Tuning a minibinder against a scallop gamma-glutamylcyclotransferase family protein

The surface this binder covers on its target, a gamma-glutamylcyclotransferase family protein from Pectinidae, is a stretch of short helices and loops with many aromatic side chains and a few acidic ones. The binder has 67 residues and lays two helices across it. The structures and the effects of each swap are inferred by computation, not measured.

Target sequence: MSNSMFKVFVYGTLKRGQPNNKMMEGIFDGEVTYMGRGLTGKAYPLVISAAKWNLPCMLSVEGTGKKIHGEVFEVDQEMLGFLDLFEGHPDFYKRSQIIVQLTEDHDGRKLDPPGIHTCWCYFFLHYDRSYLTLPFLDNYNSWGPHGQMYDEEEREDNSKEAGKTKDGPR

Starting binder: MLTKKQIEYKEAVKELKPEMFALIKKESRRIAKEEGSNNAPAIYHDMGVAFLNWLAGEVLKFREENK

In silico complex, binder last:
């Protein structure tokens, strides 16, 4: 039995209260445990794709955008492998290690000073320049003010996105 | 307690998982090409979510039927 554990920072639909969090329950593979909430140590662009699915995309442009709020999960090798499959790694999202300042523990208690952790994070890999003209967010909520719900169930277009291209919308 | 054969089948099924996602990825690229779009990553996520949600539902259904 492997005892290797990995920290994964999630910023989008995998967060608790977000549409795909059920994937972080370990139903199919491996071990996964919620560690708490954190903030990235560096700034990154976090944008909502203007495509039909309104997918949250963190872009690998360090120092641009904002420090991103998210959640840290601890996973074993089997669960990390599942997340790689789920994210289409390395073709669609590619994971890289980032520094995360954990500001709350698994019970929601504030950590002061924050815990400093190196975490895997899935960056959206193949984006065109129009993504960098989209609004930069510091936090994702599928039902939030960006007006673009994660579109598995939603059919209304509430967004007037600058820089949309013919490869975006269905 | 699982038998030796049941353990072998469980491991064989786990080895199919990467192949299943590879098929979903291939199909997502085919659909994106037919639509004339670069939406394969979004299609892939949607198909992956749909597949996993379907499986989760089948597991719950199976458990209810075999109480």
């Amino acid at each position: 039995m492997s005892n290797s554990m990995f920290k994964v920072f999630v910023y989008g639909t995998l967060k608790r209260g977000q549409p795909n969090n059920k994937m972080m329950e370990g139903i199919f593979d491996g071990e996964v445990t919620y560690m708490g909430r954190g903030l990235t140590g560096k700034a990154y662009p976090l944008v909502i794709s203007a495509a039909k699915w309104n997918l949250p995309c963190m872009l690998s442009v360090e120092g641009t955008g904002k420090k991103i709020h998210g959640e840290v999960f601890e996973v074993d090798q089997e669960m990390l492998g599942f997340l790689d499959l789920f994210e289409g790694h390395p073709d669609f999202y590619k994971r890289s290690q980032i520094i995360v300042q954990l500001t709350e523990d698994h019970d929601g208690r504030k950590l002061d000073p924050p815990g400093i952790h190196t975490c895997w994070c899935y960056f959206f890999l193949h984006y065109d320049r129009s993504y960098l003209t989209l609004p930069f967010l510091d936090n994702y909520n599928s039902w939030g003010p960006h007006g673009q719900m994660y579109d598995e169930e939603e059919r209304e277009d509430n967004s007037k996105e600058a820089g949309k291209t013919k490869d975006g919308p269905r | 307690m699982l038998t030796k054969k049941q353990i072998e089948y469980k491991e064989a099924v786990k080895e199919l998982k990467p192949e299943m996602f590879a098929l979903i990825k291939k199909e997502s690229r085919r659909i994106a090409k037919e639509e004339g779009s670069n939406n394969a990553p979004a299609i892939y996520h949607d198909m992956g979510v749909a597949f996993l949600n379907w499986l989760a539902g089948e597991v719950l259904k199976f458990r209810e039927e075999n109480k």

At the start, the binder's second helix runs from a nonpolar patch formed by target M23, F28, F82 and F86 to loops carrying target W53 and F92. Its first helix lies alongside, pairing basic side chains with target D29, E78 and D91. Each design below is built on, and compared with, the best sequence so far, which I call the template.

The first design is K25P/R29Q/D46E, and predicted affinity falls. In the template, binder K25 and R29 both form salt bridges with target D91, while binder D46 hydrogen bonds to target W53. The variant has no reliable placement, so its contacts are unknown. It does remove both positive partners of D91, put a proline inside a helix and lengthen an acid already close to target E152, any of which could contribute.

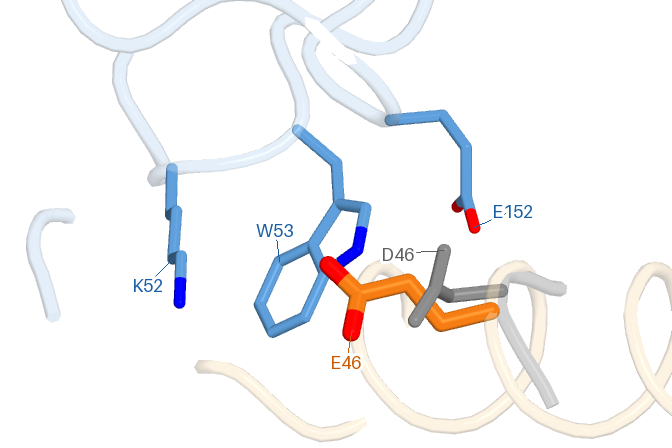
D46E laid onto the template's pose near target K52, W53 and E152, with the old side chain gray, the new one orange and target residues blue. These views use one predicted model apiece and draw its polar contacts as dashes; the text goes by what most predictions agree on, which may be fewer bonds.

P41K/V49I is strongly disfavored by the calculation, which cannot settle on a binding mode. Binder P41, near the start of the second helix, normally rests against target F92 and F124, and binder V49 meets target F86. Lysine brings a long, charged chain to an aromatic site, and isoleucine adds bulk to a contact that may already be snug.

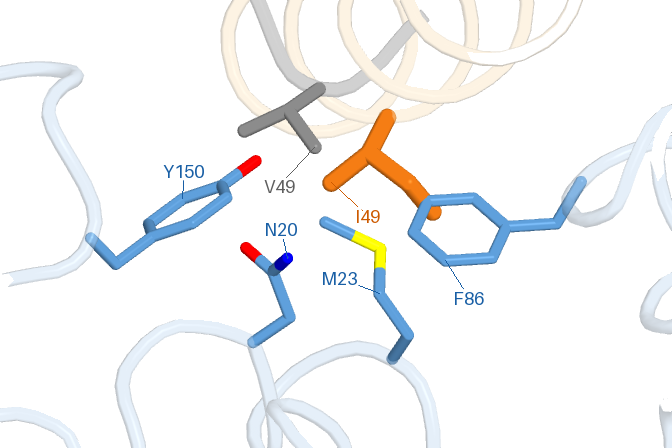
V49I overlaid on the template's pose, with target N20, M23, F86 and Y150.

With F21L/P41F, predicted affinity drops sharply and the docking becomes uncertain. Binder F21 in the first helix lies against target L85, and leucine offers less surface there. Phenylalanine at binder 41 might seem a natural partner for target F92 and F124, but it needs much more room than proline, so matching the chemistry may not be enough.

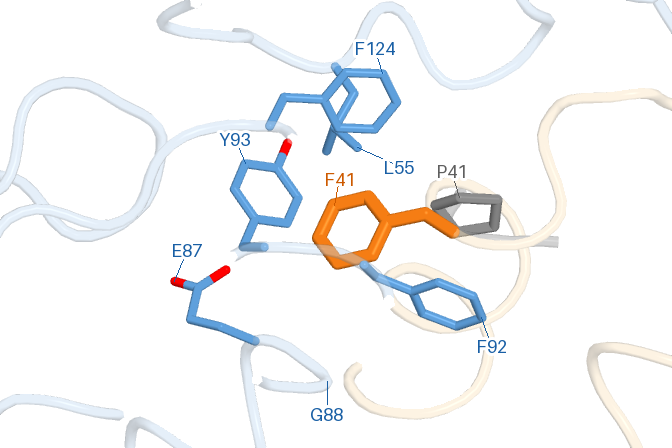
P41F superimposed on the template's pose among target L55, F92, Y93 and F124.

K14R/P41T is predicted to destabilize the complex greatly, again without a dependable pose. Arginine keeps the charge that binder K14 uses to pair with target E78, and threonine is a small replacement for P41. Every design so far that replaces this proline has fared badly, which suggests that its rigid ring suits the site, although a second swap has always come along.

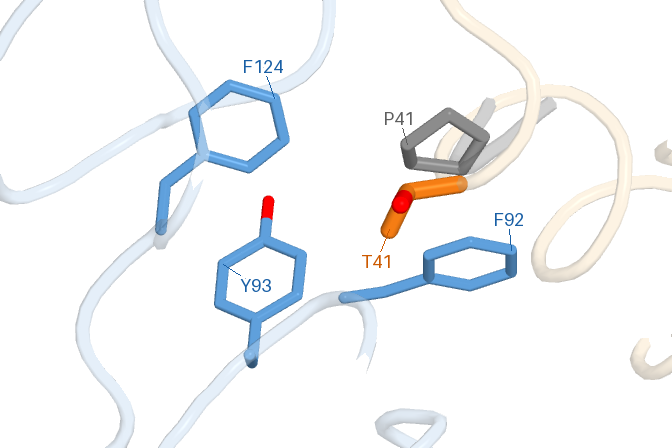
P41T placed in the template's pose beside target F92, Y93 and F124.

Next comes F21V/L52I, which is predicted to diminish binding severely. Binder L52 sits in the middle of the nonpolar patch, touching target M23, F28, F82 and F86, and binder F21 covers neighboring target L85. No trustworthy complex emerges. Both replacements branch right next to the backbone, which suits a helix less well and may keep them from filling the same space.

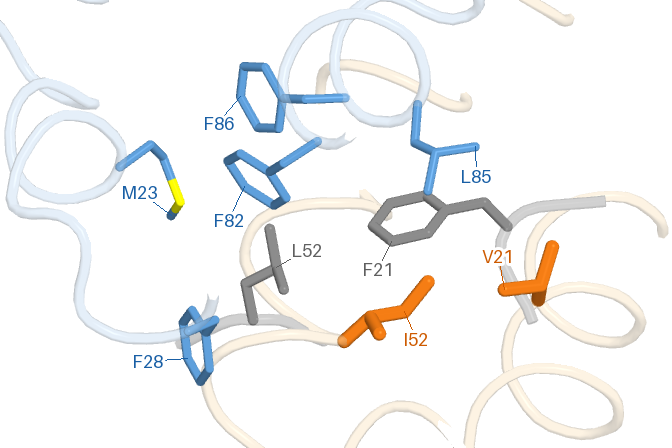
L52I and F21V drawn on the template's pose, with target M23, F28, F82, L85 and F86.

For R29Y/R63K, predicted affinity rises. Binder 29, in the first helix, trades its salt bridge with target D91 for a hydrogen bond to the same residue and adds packing against target F92. Tyrosine suits a spot where an acid sits beside an aromatic ring, since it can serve both. Binder H45 also picks up a hydrogen bond and packing with target Y150. Binder 63 has no lasting target contact in either form, so the tyrosine is the likelier cause, though it is not tested alone. Both swaps enter the template.

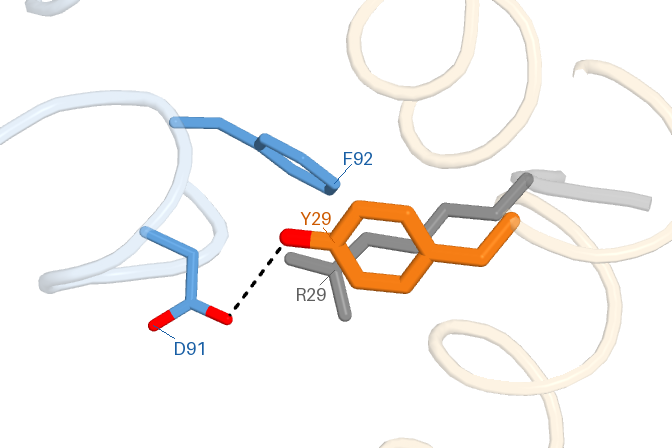
R29Y next to target D91 and F92.

The calculation heavily disfavors P41Q/A42L/H45N. These swaps cluster early in the second helix, where binder P41 meets target F92 and F124, binder A42 tucks against target K52 and W53, and binder H45 reaches target L55, F86 and Y150. Leucine may crowd the alanine's space while the other swaps give up ring surfaces, but the pose is too uncertain to tell.

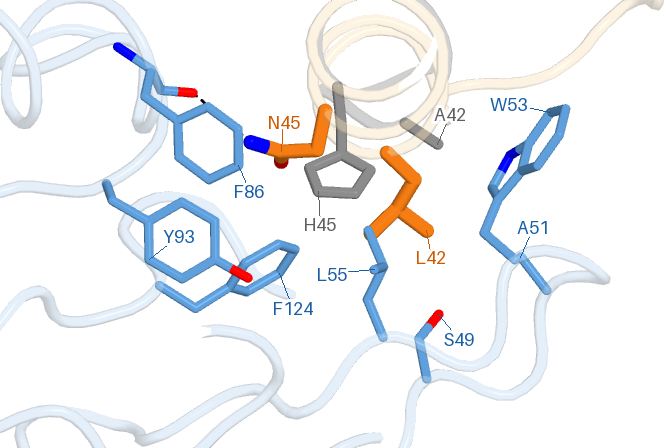
A42L and H45N with target A51, W53, L55 and F86.

K25F/S28N brings a steep fall in predicted affinity and leaves the binder's position unresolved. Binder K25 lies along target F92 and ends in a salt bridge to target D91, whereas binder S28 only grazes F92. Phenylalanine could supply packing but no charge, and with binder 29 now a tyrosine, D91 would have no salt bridge from either position. Asparagine is also a poor helix former.

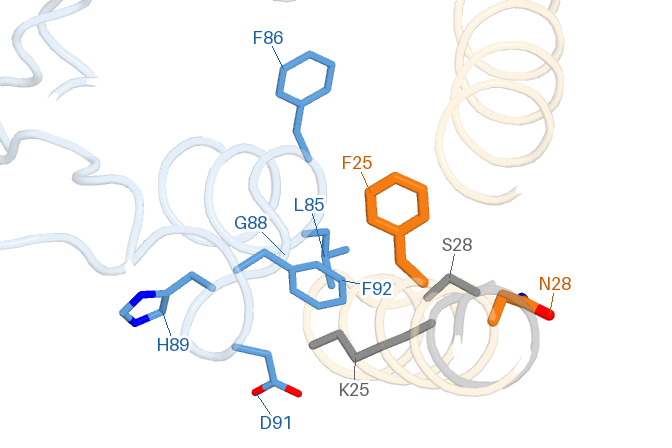
K25F and S28N set into the template's pose near target G88, H89, D91 and F92.

Y44L/A56K is predicted to weaken binding substantially. Binder Y44 hydrogen bonds to the backbone of target L85 and lies over target G88 and F92, and binder A56, farther down the helix, touches target F28. The new arrangement cannot be predicted with confidence, but leucine has no way to make that hydrogen bond, and lysine puts a charge by the nonpolar patch.

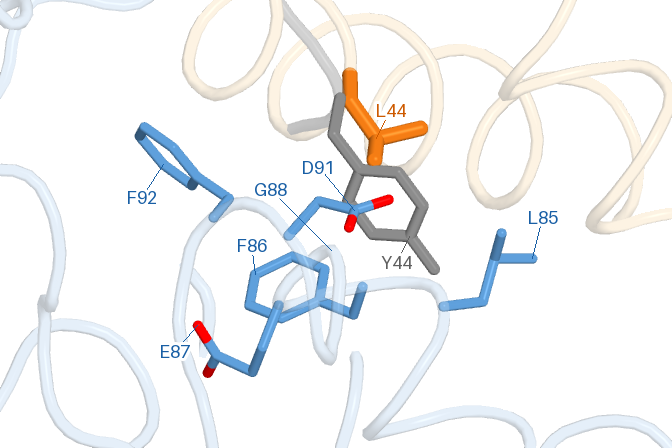
Y44L with target L85, F86, G88 and F92.

Y29K/H45L lowers predicted affinity. Lysine at binder 29 forms a salt bridge with target D91 and still packs against target F92. Leucine at binder 45 keeps touching target L55 and F86 but loses both the hydrogen bond and the packing with target Y150. That loss is a plausible explanation, although the departure of the tyrosine may matter too.

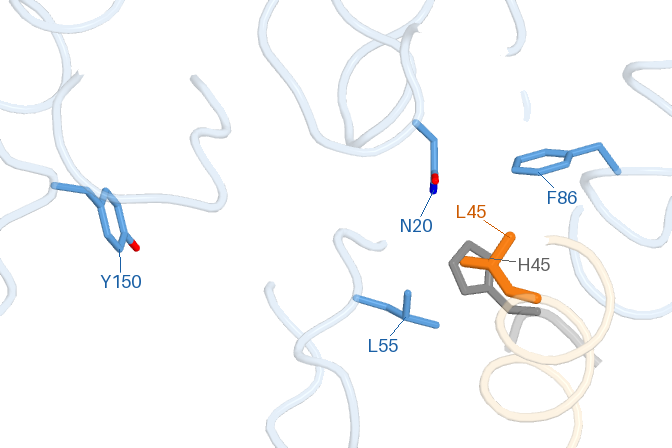
H45L among target N20, L55, F86 and Y150.

K25R/A40K is predicted to boost binding considerably. Arginine at binder 25 keeps the salt bridge to target D91, gives up packing with target F92 and adds a hydrogen bond to the backbone of target H89, the kind of double duty its broad charged head allows. Lysine at binder 40, at the start of the second helix, touches F92 as alanine did, perhaps with more surface. Binder K17 also comes to rest on target F82. The gain cannot be divided between the swaps, and both are carried forward.

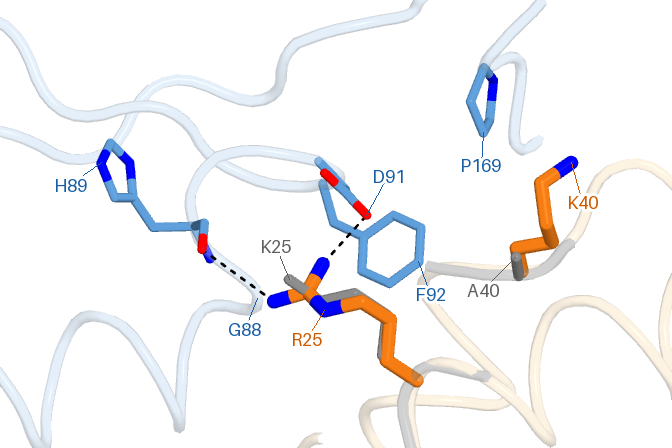
K25R and A40K with target G88, H89, D91 and F92.

Predicted affinity plunges with K17N/L52V, and no convincing pose remains. Both swaps shorten side chains at the nonpolar patch. Asparagine may not reach target F82 as binder K17 does, and valine probably cannot span target M23, F28, F82 and F86. Together with the earlier isoleucine design, this hints that binder 52 needs the shape of leucine as well as its hydrophobicity.

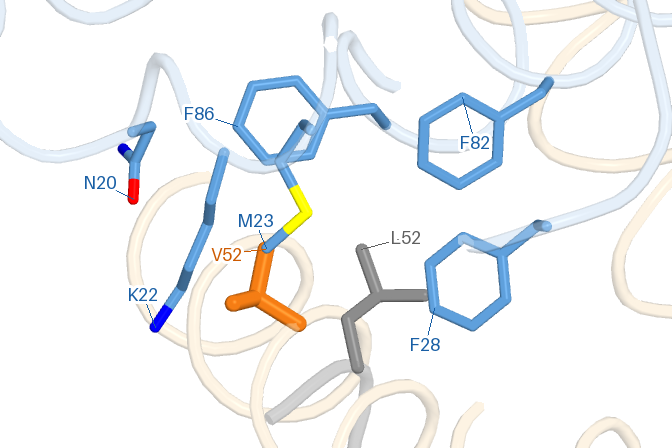
L52V mapped onto the template's pose, with target M23, F28, F82 and F86.

R25K/K40E/H45D is predicted to stabilize the complex. Back as lysine, binder 25 loses the bond to target H89, regains packing on target F92 and holds its salt bridge with target D91. Binder 40 still touches F92 after the charge reversal, suggesting that its carbon chain matters more to that contact than its charge. Aspartate at binder 45 lets go of target F86 but keeps target L55 and the hydrogen bond to target Y150, whose hydroxyl is a good partner for a carboxylate. Elsewhere, binder D46 regains its hydrogen bond to target W53, and binder V59 reaches target F28. All three swaps join the template, with their separate contributions unknown.

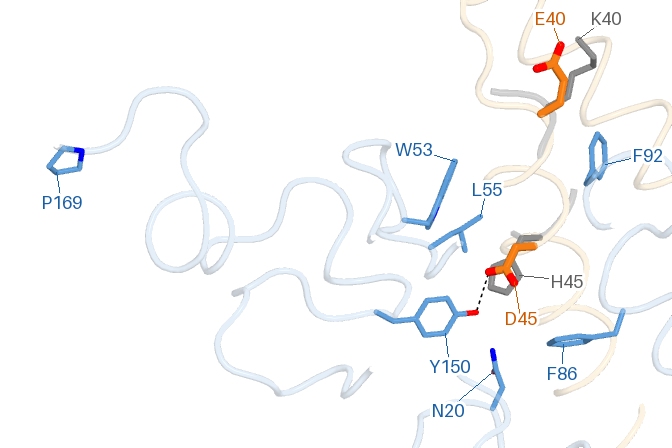
H45D and K40E with target W53, L55, F86, F92 and Y150.

E40Q/Y44K sends predicted affinity far down, and the binder no longer docks reliably. Glutamine is close in size to binder E40 and could presumably still touch target F92. The more drastic swap is at binder 44, where a flexible, charged chain replaces the flat ring lying over target G88 and F92.

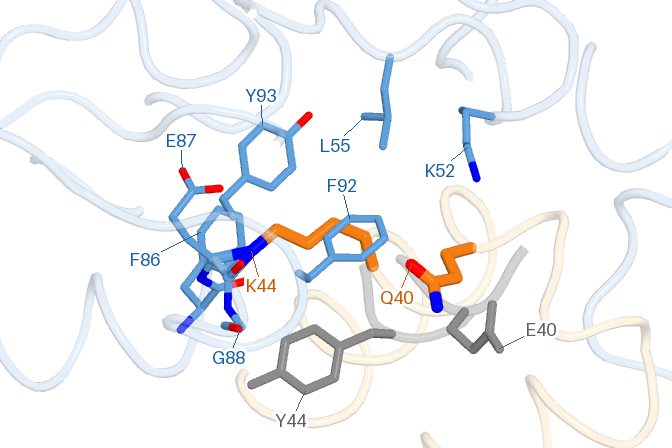
Y44K and E40Q near target F86, E87, G88 and F92.

E40M/Y44F is also predicted to destabilize the complex badly, with no clear pose. Phenylalanine keeps the ring of binder Y44 and lacks only the hydroxyl that bonds to the backbone of target L85. This points to that hydrogen bond as important, but methionine arrives at binder 40 in the same design and could share the responsibility.

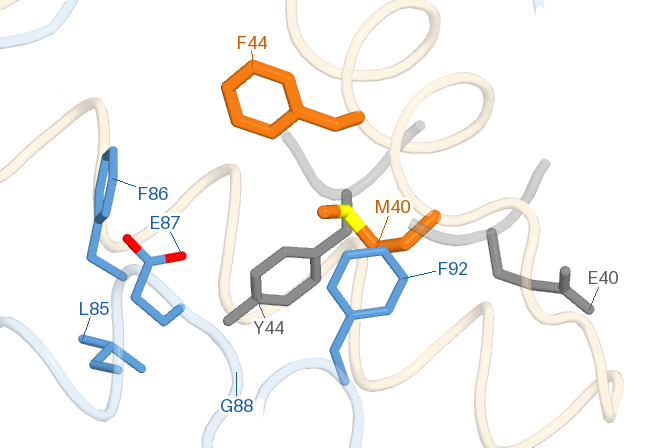
Y44F and E40M beside target L85, F86, G88 and F92.

The calculation disfavors K25R/P41R. Arginine at binder 41 keeps target F92 and F124, adds packing with target L55 and Y93, and hydrogen bonds to Y93. However, binder D45 loses its packing on target Y150 and binder D46 its hydrogen bond to target W53, as if the larger side chain nudges the helix. Arginine at binder 25 retains the bridge to target D91 but leaves F92, this time without bonding to target H89. A swap that was part of a gain earlier need not help in a different setting.

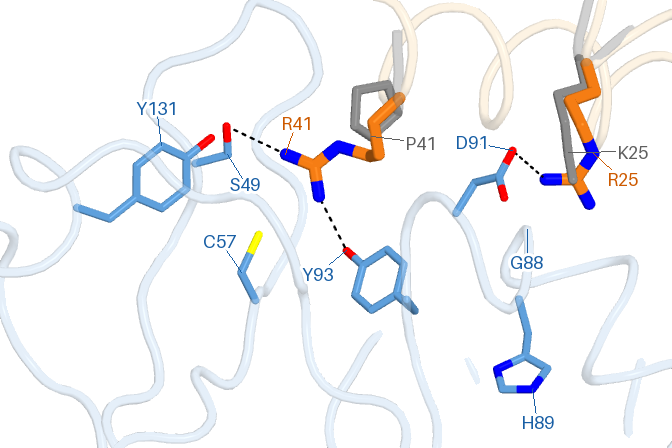
P41R and K25R with target H89, D91, Y93 and Y131.

E35M/D46V causes a large drop in predicted affinity. In the template, binder E35, late in the first helix, forms a salt bridge with target K52, and binder D46 both packs on and hydrogen bonds to target W53. The variant's placement is doubtful, but neither nonpolar replacement could keep those polar links to the loop.

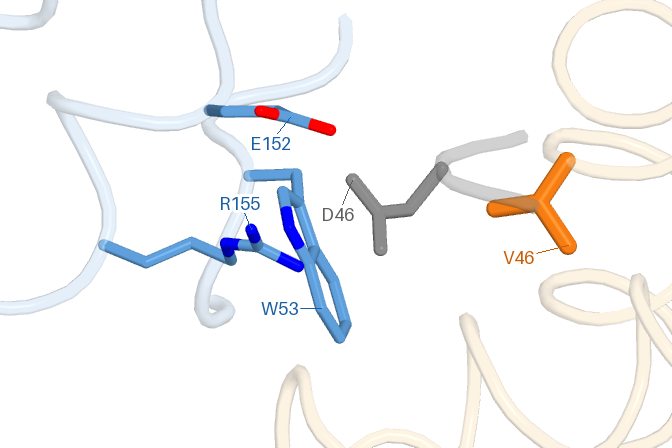
D46V fitted onto the template's pose near target W53, E152 and R155.

The best design overall is the one produced by R25K/K40E/H45D. It differs from the start by R29Y/A40E/H45D/R63K, has a confidently modelled interface and is predicted to bind much more strongly.

Final binder: MLTKKQIEYKEAVKELKPEMFALIKKESYRIAKEEGSNNEPAIYDDMGVAFLNWLAGEVLKFKEENK

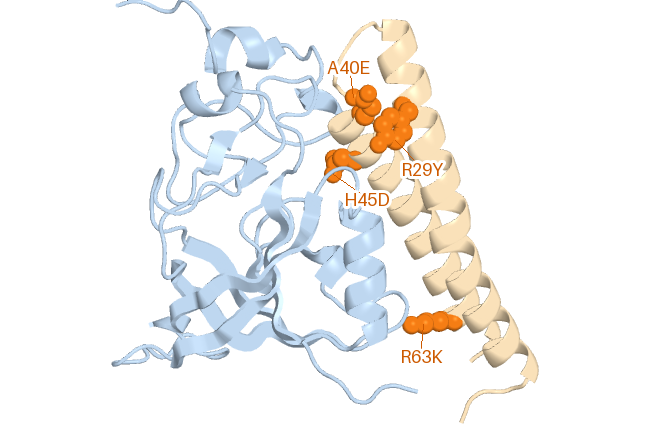
The whole final complex, with the target pale blue, the binder pale orange and side chains that differ from the start as orange spheres.

Bearing in mind that no swap was tested alone, the predictions favor a binder that covers the target's M23, F28, F82 and F86 patch with nonpolar side chains: leucine at binder 52, supported by F21, V49 and A56. Around target F92, they favor proline at binder 41 and tyrosine at binder 44, its hydroxyl reaching the backbone of target L85. Target D91 is best served by lysine or arginine at binder 25 and tyrosine at binder 29, while binder 40 accepts a long side chain of either charge. Binder 45 does best with a hydrogen bond partner for target Y150, such as aspartate, and acids at binder 35 and 46 hold target K52 and W53.

The predictions argue against replacing binder P41 or Y44, putting valine or isoleucine at binder 52, removing the positive charge at binder 25, and trading the polar links to target K52, W53 and Y150 for purely nonpolar side chains.